# Designing a minibinder for a GreA/GreB C-terminal domain protein

The target is a transcription elongation factor GreA/GreB C-terminal domain-containing protein from Sphingomonadales.

Target sequence: MIADAPASLRPAIILADKEADTLLELAIALSDRCPDLCRMLADEVDRAKIVAKSDLPSNVTTIGSIVRFHDEGSGAVRTVEIVYPSQADIALDRVSVMSPIGAGLIGLSEGQSISWPDLQGRYRRLSIQRVTNPSKSDER

Starting binder: NEEEEVEEIFERFLRLFREVKGGKSPSSRKVEEEAQSLAEELISKLQKGKLAKDPKKKRKIKRSLIYFKIFVNSLQ

Co-folded model of the target and the binder:
């Protein structure tokens, strides 16, 4: 029923505590529509390092991050903003955290990569090249 | 205690899951009803129990509920 990549291919993610709660609420709400993604995201939250928002490293992908990444499946480098589902807009490169790309990148740090499935269940590597956060610009 | 109760509910789920995967295809109405009952027990503990006040334990209950919902949907 559930087939995942080995755990060694998915580094532990880092999440702010409120975002961890929000991700689980979204996964509950959307489990009928994207069951495999919701299960995988719930597993990521379960094994994540949960920290207070003030302790979240500035190079970690969070809601609102602008992320440049390489998708080995397409060969493309893309830059997207990670947003809540209601804010998604493909024309503005605003990608839902409840999409394969958004869920695969959330909680990862600059320089990390993850083996993550696309909508057809085909695994490929997503590699983060740059994370830009509003709080990163304010960290001084 | 509530932690033991939640673990017991999850163990019952795992037995049900293995029964479906290991010997029965297709799903049955009885299996769907048992899975739904387990999900309702978890929802009750999330709303009423002391575990609902501990963020870490609350997340564990939410993860179990996600798995239950996905399992029930897969039986259809």
């Amino acid at each position: 029923m559930i087939a995942d990549a080995p755990a060694s291919l998915r580094p532990a993610i880092i999440l702010a505590d409120k975002e961890a709660d929000t991700l689980l609420e979204l996964a509950i709400a959307l489990s009928d529509r994207c069951p495999d993604l919701c299960r995988m995201l719930a597993d990521e939250v379960d094994r994540a390092k949960i920290v207070a928002k003030s302790d979240l490293p500035s190079n970690v992908t969070t809601i609102g991050s602008i992320v440049r990444f390489h998708d080995e499946g397409s060969g493309a480098v893309r830059t997207v903003e990670i947003v809540y589902p209601s804010q998604a807009d493909i024309a503005l490169d605003r990608v839902s955290v409840m999409s394969p790309i958004g869920a695969g990148l959330i909680g990862l740090s600059e320089g990390q990569s993850i083996s993550w499935p696309d909508l057809q269940g085909r695994y490929r590597r997503l590699s983060i090249q740059r994370v830009t956060n509003p709080s990163k610009s304010d960290e001084r | 205690n509530e932690e033991e109760e939640v673990e017991e509910i999850f163990e019952r789920f795992l037995r049900l899951f293995r029964e479906v995967k290991g010997g029965k295809s297709p799903s049955s109405r009885k299996v769907e009803e048992e899975a739904q009952s387990l999900a309702e027990e978890l929802i009750s503990k999330l709303q009423k129990g002391k575990l609902a006040k501990d963020p870490k334990k609350k997340r564990k209950i939410k993860r179990s509920l996600i798995y239950f919902k996905i399992f029930v949907n897969s039986l259809q």

All structures and binding effects here are computed predictions, and none is an experimental measurement.

## Trial 1: F17M, K21Y, R59L, R63Q

With F17M, K21Y, R59L and R63Q, predicted affinity stays about level with the starting binder, which remains the baseline. Binder positions 17 and 21, in helix 1, make no lasting target contact. In helix 3, Arg59 gives up its salt bridge to target Asp21, and Arg63 its bridges to target Asp43 and Asp46. Both replacements lie against target Leu24, and binder Lys62 picks up Asp21, which may compensate.

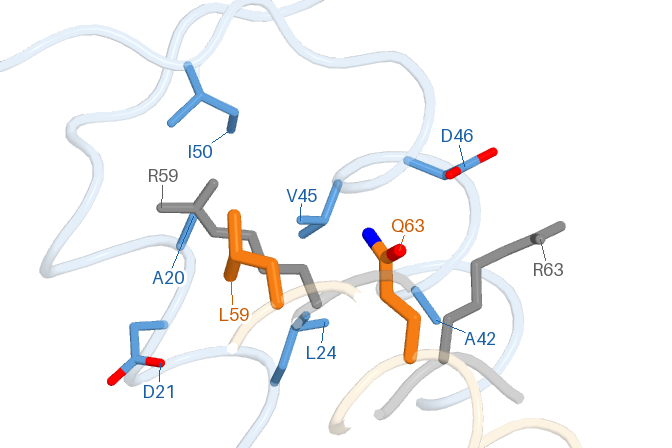
R59L and R63Q near target Asp21, Leu24 and Asp46, with old side chains gray, new ones orange and target residues blue. Here and below, any dashes link polar atoms that lie close in one sampled model; a bond that most other predictions lack is treated as absent in the text.

## Trial 2: I70T, N73E

Together, I70T and N73E are predicted to strengthen binding, giving a new baseline. Thr70 keeps isoleucine's contacts with target Pro35 and Arg39, reaches Ser31 and hydrogen-bonds to Arg39. Glu73 rests against target Asp32 without asparagine's hydrogen bond. A small polar side chain at 70 plausibly suits this partly polar patch, though neither swap is tested alone.

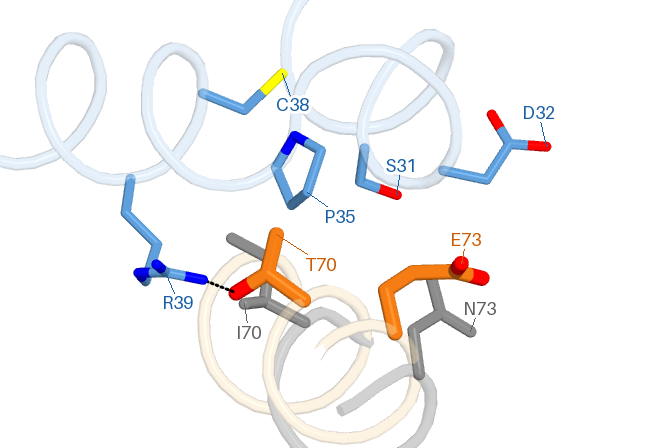
I70T and N73E beside target Ser31, Asp32, Pro35 and Arg39.

## Trial 3: R59A, K60R, R63Q, E73I

Predicted affinity falls sharply with R59A, K60R, R63Q and E73I, and the binder cannot be placed reliably. In the baseline, Arg59 pairs with target Asp21, hydrogen-bonds to the Asp17 backbone and covers Leu24 and Ile50. Binder Lys60 and Arg63 pair with target Asp46 and Asp43, while Glu73 touches Asp32. Alanine probably cannot supply the packing that leucine offered at 59 in trial 1.

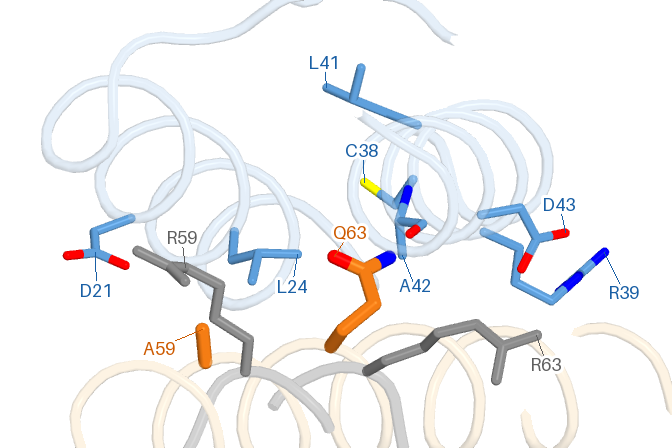
R59A and R63Q overlaid on the baseline pose, near target Asp21, Leu24 and Asp43.

## Trial 4: R59M, I66F, K69R, E73A

R59M, I66F, K69R and E73A are predicted to weaken binding greatly, leaving no trustworthy pose. Baseline Ile66 nestles among target Ala27, Ile28, Cys38, Arg39 and Ala42, a mostly nonpolar pocket that may be too small for a ring. The swaps also remove Arg59's charge and alter the residues touching target Ser31 and Asp32, so blame is uncertain.

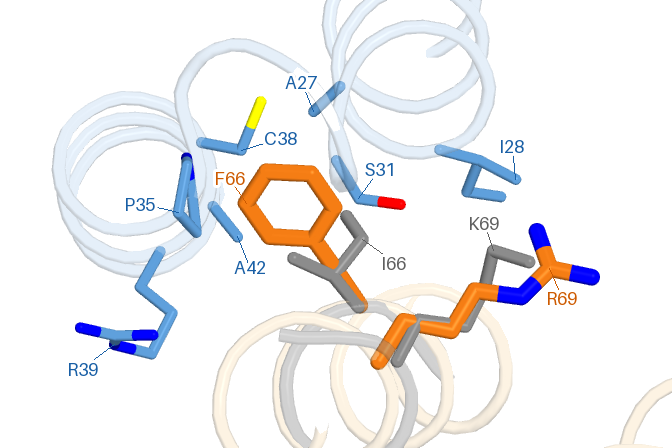
I66F and K69R overlaid on the baseline pose, near target Ile28, Ser31 and Cys38.

## Trial 5: K69E, E73L

Predicted affinity falls with K69E and E73L. Lys69 lies along target Ile28 and Ser31, whereas Glu69 only hydrogen-bonds to Ser31. Leu73 still touches target Asp32, but binder Ile66 loses target Ala42. Reduced packing and a charge reversal near an acidic surface are plausible costs.

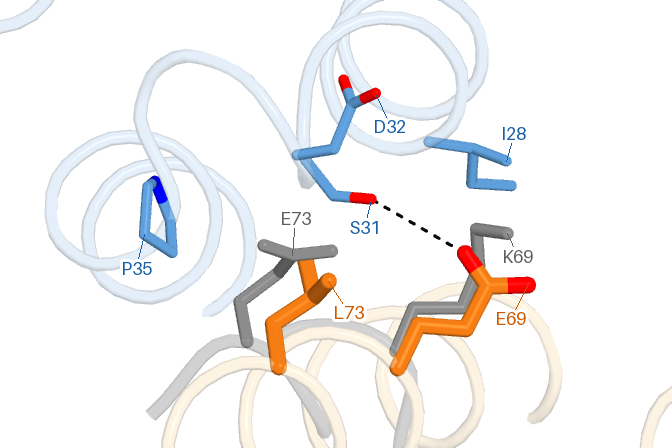
K69E and E73L beside target Ile28, Ser31 and Asp32.

## Trial 6: R59T, L65E, I66V, K69R

The combination R59T, L65E, I66V and K69R brings a steep fall in predicted affinity, and the binding position becomes uncertain. Baseline Leu65, Ile66 and Lys69 all touch target Ile28. Putting an acid beside that nonpolar side chain may hurt, as may shortening Arg59 to threonine.

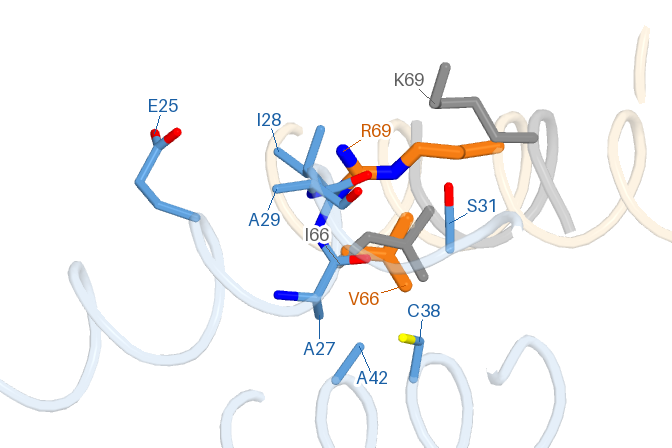
I66V and K69R overlaid on the baseline pose, near target Ala27, Ile28 and Ser31.

## Trial 7: Q47E, K62L, I66V, E73Q

Q47E, K62L, I66V and E73Q leave predicted affinity essentially unchanged, so the baseline stands. Leu62 loses lysine's salt bridge to target Glu25 but still covers Leu24 and Ile28. Val66 retains isoleucine's target contacts except Arg39, Gln73 stays on target Asp32, and binder position 47 makes no stable contact. Valine evidently can fit, which casts suspicion on the other swaps in trial 6.

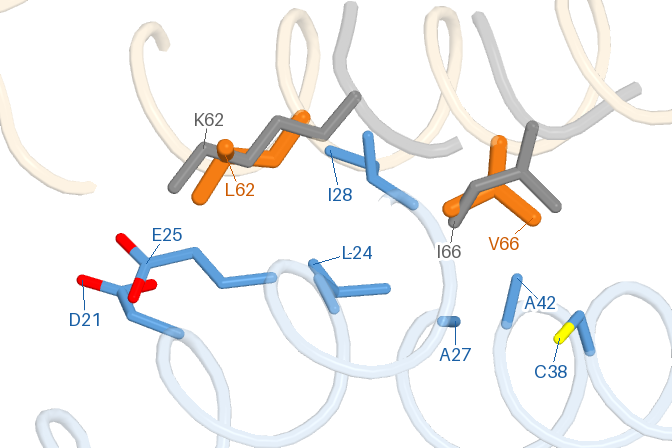
K62L and I66V beside target Leu24, Glu25, Ile28 and Cys38.

## Trial 8: R59E, Y67V, E73D

R59E, Y67V and E73D are predicted to weaken binding severely, with no dependable placement. Glu59 would put an acid where arginine pairs with target Asp21, inviting repulsion. Valine cannot reproduce Tyr67's hydrogen bond to target Asp43, and Asp73 shortens the side chain facing target Asp32.

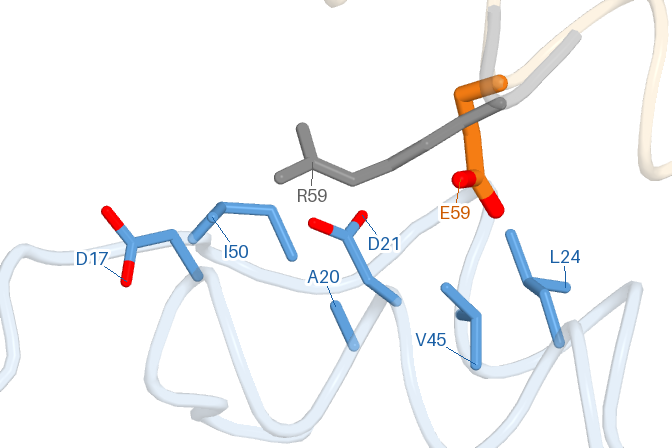
R59E overlaid on the baseline pose, near target Asp17, Asp21 and Leu24.

## Trial 9: R63K, I66E, T70S

With R63K, I66E and T70S, predicted affinity falls a long way and no convincing pose emerges. Lys63 preserves the charge that pairs with target Asp43, and Ser70 preserves a hydroxyl near target Arg39. Glu66 is the likeliest culprit, since burying a carboxylate between target Ile28 and Cys38 would be costly.

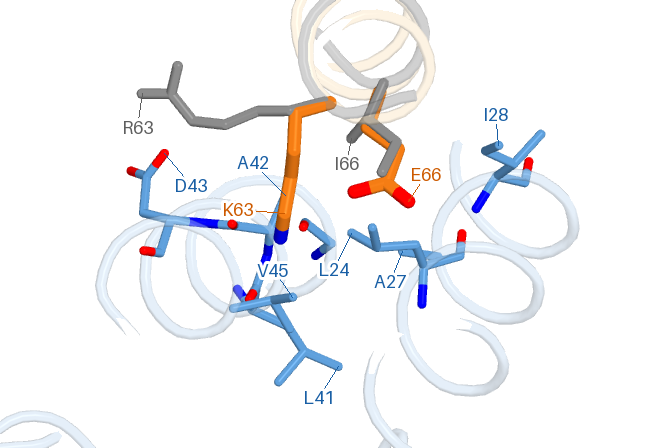
R63K and I66E overlaid on the baseline pose, near target Ile28, Cys38 and Asp43.

## Trial 10: R63F, L65F, I66S, T70I

Predicted affinity falls heavily with R63F, L65F, I66S and T70I, and the arrangement of the complex is unclear. Phe63 cannot salt-bridge target Asp43, Ile70 cannot donate threonine's hydrogen bond, and Phe65 adds bulk beside target Ile28. Ser66 probably underfills its pocket, but these effects cannot be separated.

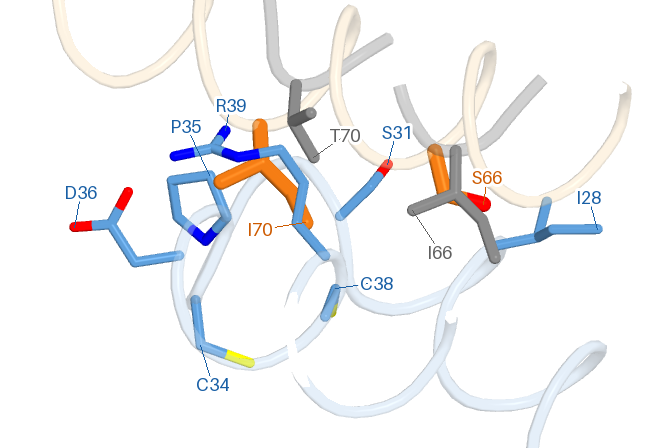
I66S and T70I overlaid on the baseline pose, near target Ile28, Pro35 and Arg39.

## Trial 11: K58R, Y67E, E73L

Predicted affinity rises with K58R, Y67E and E73L, and this becomes the baseline. Arg58 forms a salt bridge to target Asp21, where lysine had no lasting contact. Leu73 touches target Pro35 as well as Asp32, while binder Ile43 and Leu46 in helix 2 reach target Ile28 and Glu25. These gains apparently outweigh losing tyrosine's contacts with target Arg39 and Asp43, which Glu67 does not replace. Leucine's tolerance at 73 also points toward K69E as the problem in trial 5.

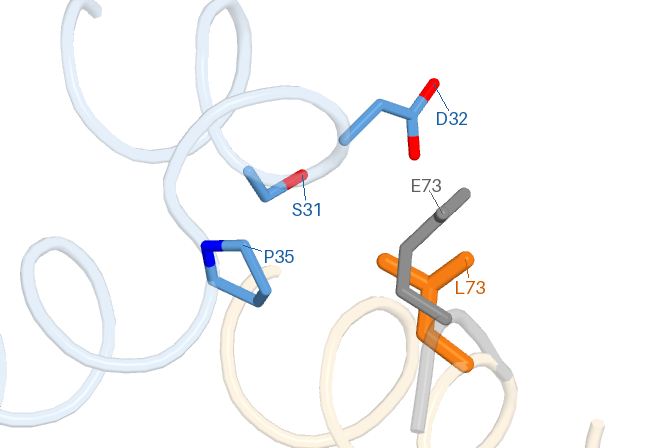
E73L beside target Ser31, Asp32 and Pro35.

## Trial 12: R59Q, K62R, R63M, L73A

R59Q, K62R, R63M and L73A are predicted to weaken binding considerably. Arg62 reproduces lysine's contacts, including salt bridges to target Asp21 and Glu25. Gln59 hydrogen-bonds to target Asp46 but loses Ala20 and Ile50, Met63 lacks the bridge to target Asp43, and Ala73 leaves target Asp32. Binder Ile66 also loses target Cys38. Thinner packing and less positive charge probably contribute together.

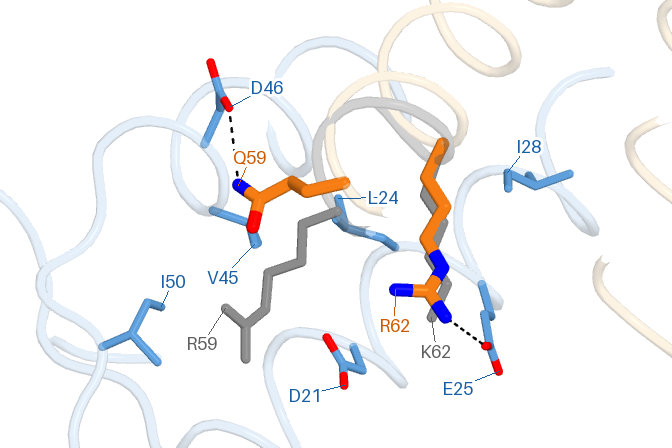
R59Q and K62R beside target Asp21, Leu24, Glu25 and Asp46.

## Trial 13: I66V, E67Y, K69L, L73E

I66V, E67Y, K69L and L73E are predicted to strengthen binding and are carried forward. Restored Tyr67 lies against target Arg39 and Ala42 and hydrogen-bonds to Asp43. Val66 keeps its pocket, dropping only target Leu24. Leu69 stays on target Ser31 without lysine's hydrogen bond to the Ile28 backbone, and Glu73 matches leucine's contacts. Regaining tyrosine while keeping Arg58 is a reasonable explanation, though no swap is isolated.

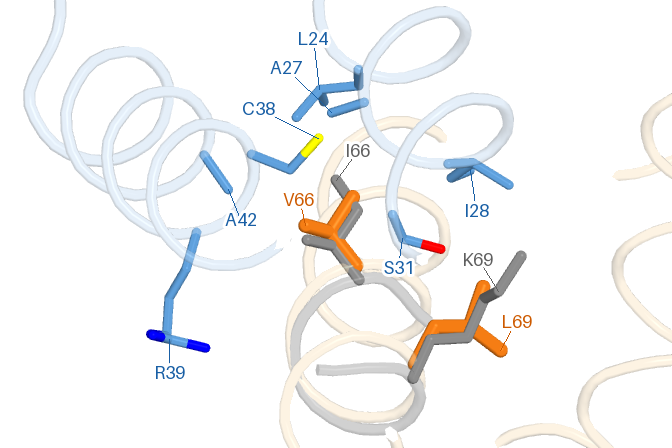
I66V and K69L beside target Ile28, Ser31, Cys38 and Ala42.

## Trial 14: V66K, L69N

Predicted affinity falls steeply with V66K and L69N, and the binder has no reliable position. Lysine would push a long, charged chain into valine's nonpolar pocket, echoing the glutamate of trial 9. Asn69 may add to the loss by changing the contact with target Ser31.

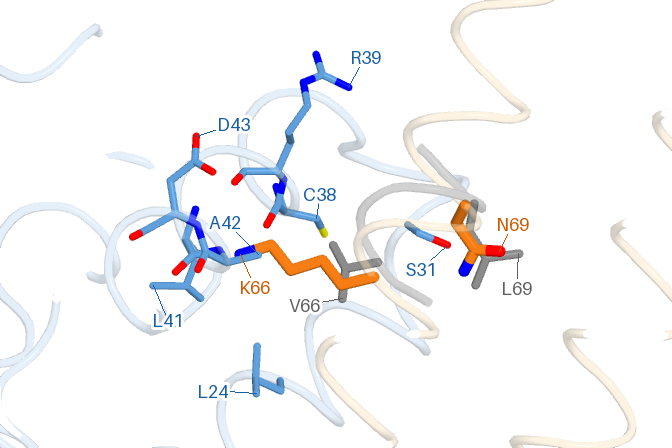
V66K and L69N overlaid on the baseline pose, near target Ser31, Cys38 and Ala42.

## Trial 15: S44G, S64N, L69K

S44G, S64N and L69K are predicted to weaken binding. Lys69 touches target Ile28, where leucine touched Ser31. Binder positions 44 and 64 do not engage the target, yet binder Ile43 and Leu46 lose their target contacts. Glycine may loosen helix 2, so the loss cannot be pinned on Lys69.

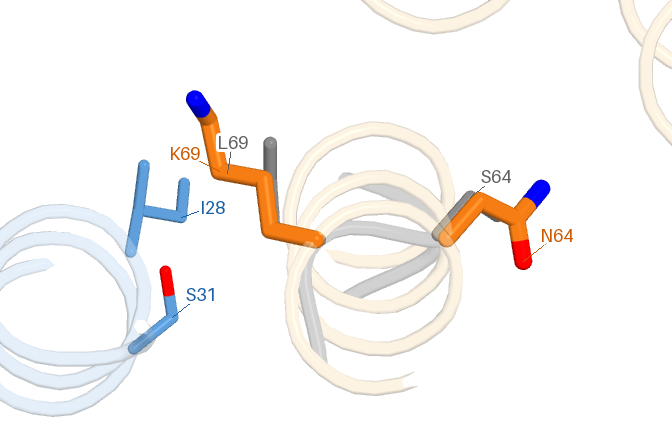
S64N and L69K, with target Ile28 and Ser31.

## Trial 16: E7A, K56E

With E7A and K56E, predicted affinity falls markedly. Neither binder position holds a target contact before or after. Binder Leu46 loses target Glu25 and binder Arg63 loses target Leu24, but that hardly explains so large a drop. Reversing a charge near the binder's basic stretch could reduce attraction to the acidic target.

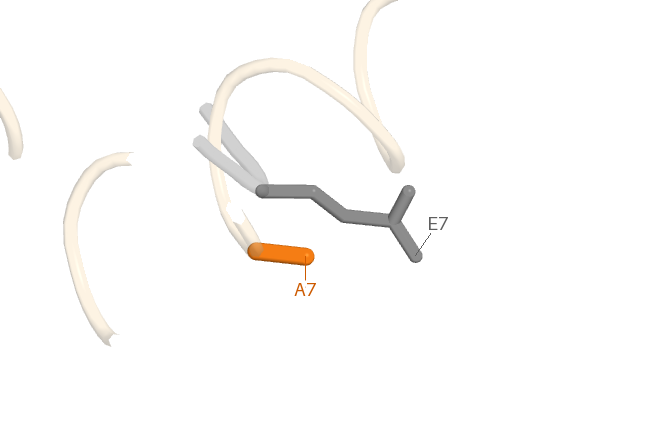
E7A, with the old binder overlaid on the new pose and no target residue close enough to draw.

## Trial 17: F10Y, E41Q

Predicted affinity holds roughly steady with F10Y and E41Q, and neither is kept. These conservative swaps in binder helices 1 and 2 make no lasting target contacts and leave the interface as it was.

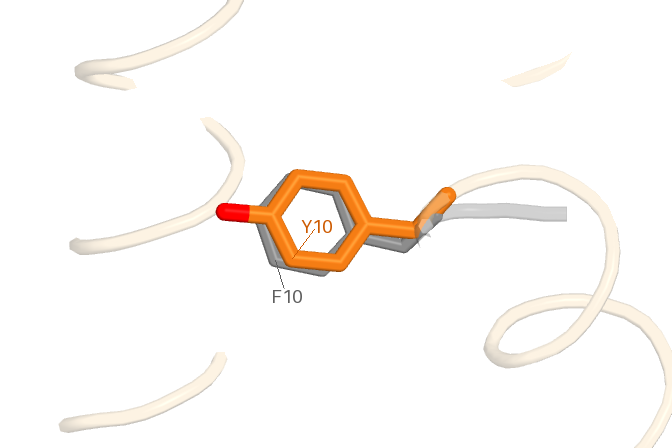
F10Y, with no target residue near enough to show.

## Trial 18: R59M, K62W, R63H

R59M, K62W and R63H are predicted to weaken binding drastically, without a credible pose. All three original residues touch target Leu24. Binder Lys62 also bridges to target Asp21 and Glu25, and binder Arg63 to target Asp46. Removing three positive charges while adding a bulky tryptophan probably spoils both charge matching and fit.

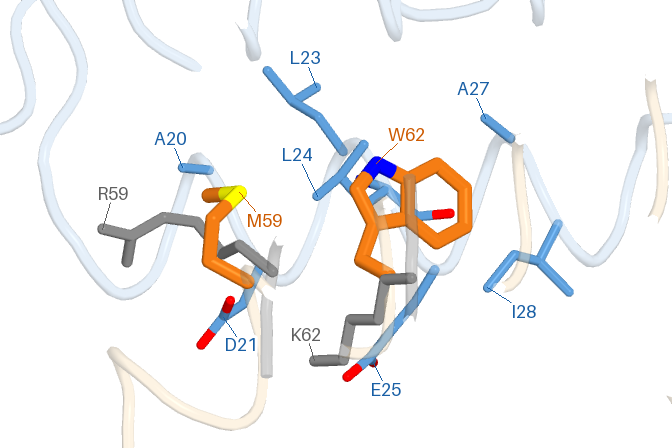
R59M and K62W overlaid on the baseline pose, near target Asp21, Leu24 and Glu25.

## The resulting design

The best design comes from trial 13 and differs from the start by K58R, I66V, K69L, I70T and N73E. Its predicted binding is far stronger than the starting binder's, and its interface is modelled with confidence.

Final binder: NEEEEVEEIFERFLRLFREVKGGKSPSSRKVEEEAQSLAEELISKLQKGKLAKDPKKRRKIKRSLVYFLTFVESLQ

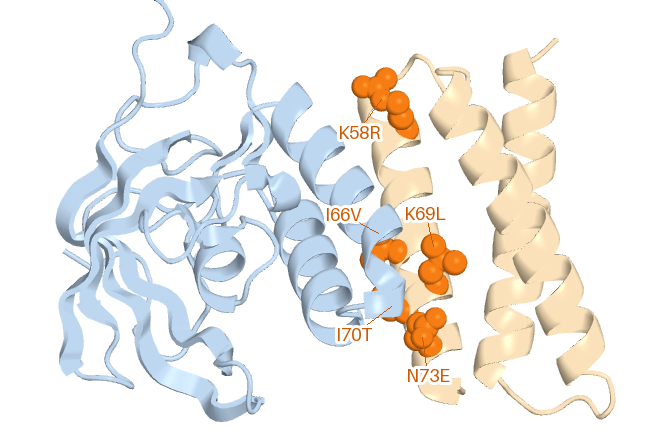
The final complex, with the target pale blue, the binder pale orange and side chains that differ from the start as orange spheres.

## What this target wants

The predictions favor an interface carried by binder helix 3, supported by Ile43 and Leu46 from helix 2. Binder position 66 wants valine or isoleucine for the pocket formed by target Ala27, Ile28, Cys38 and Ala42, with Leu65 alongside on target Ile28. Every variant with a charged, polar or aromatic residue at 66 fares much worse, although always alongside other swaps.

Long, basic side chains are favored at binder positions 58, 59, 62 and 63. Arg58, Lys62 and Arg63 pair with target Asp21, Glu25 and Asp46, while Arg59 covers target Ala20, Leu24 and Ile50. Some charge can be traded for packing, as in the variants with leucine at 59 or 62, but without predicted gain.

Further along, the models favor binder Tyr67 toward target Asp43, Leu69 on target Ser31, and Thr70 against target Pro35 and Arg39. Position 67 is replaceable, and 73 accepts glutamate, glutamine or leucine. The predictions argue against shrinking Arg59, introducing acids at binder positions 56, 59, 65 or 69, and assuming that a residue with no target contact is free to change.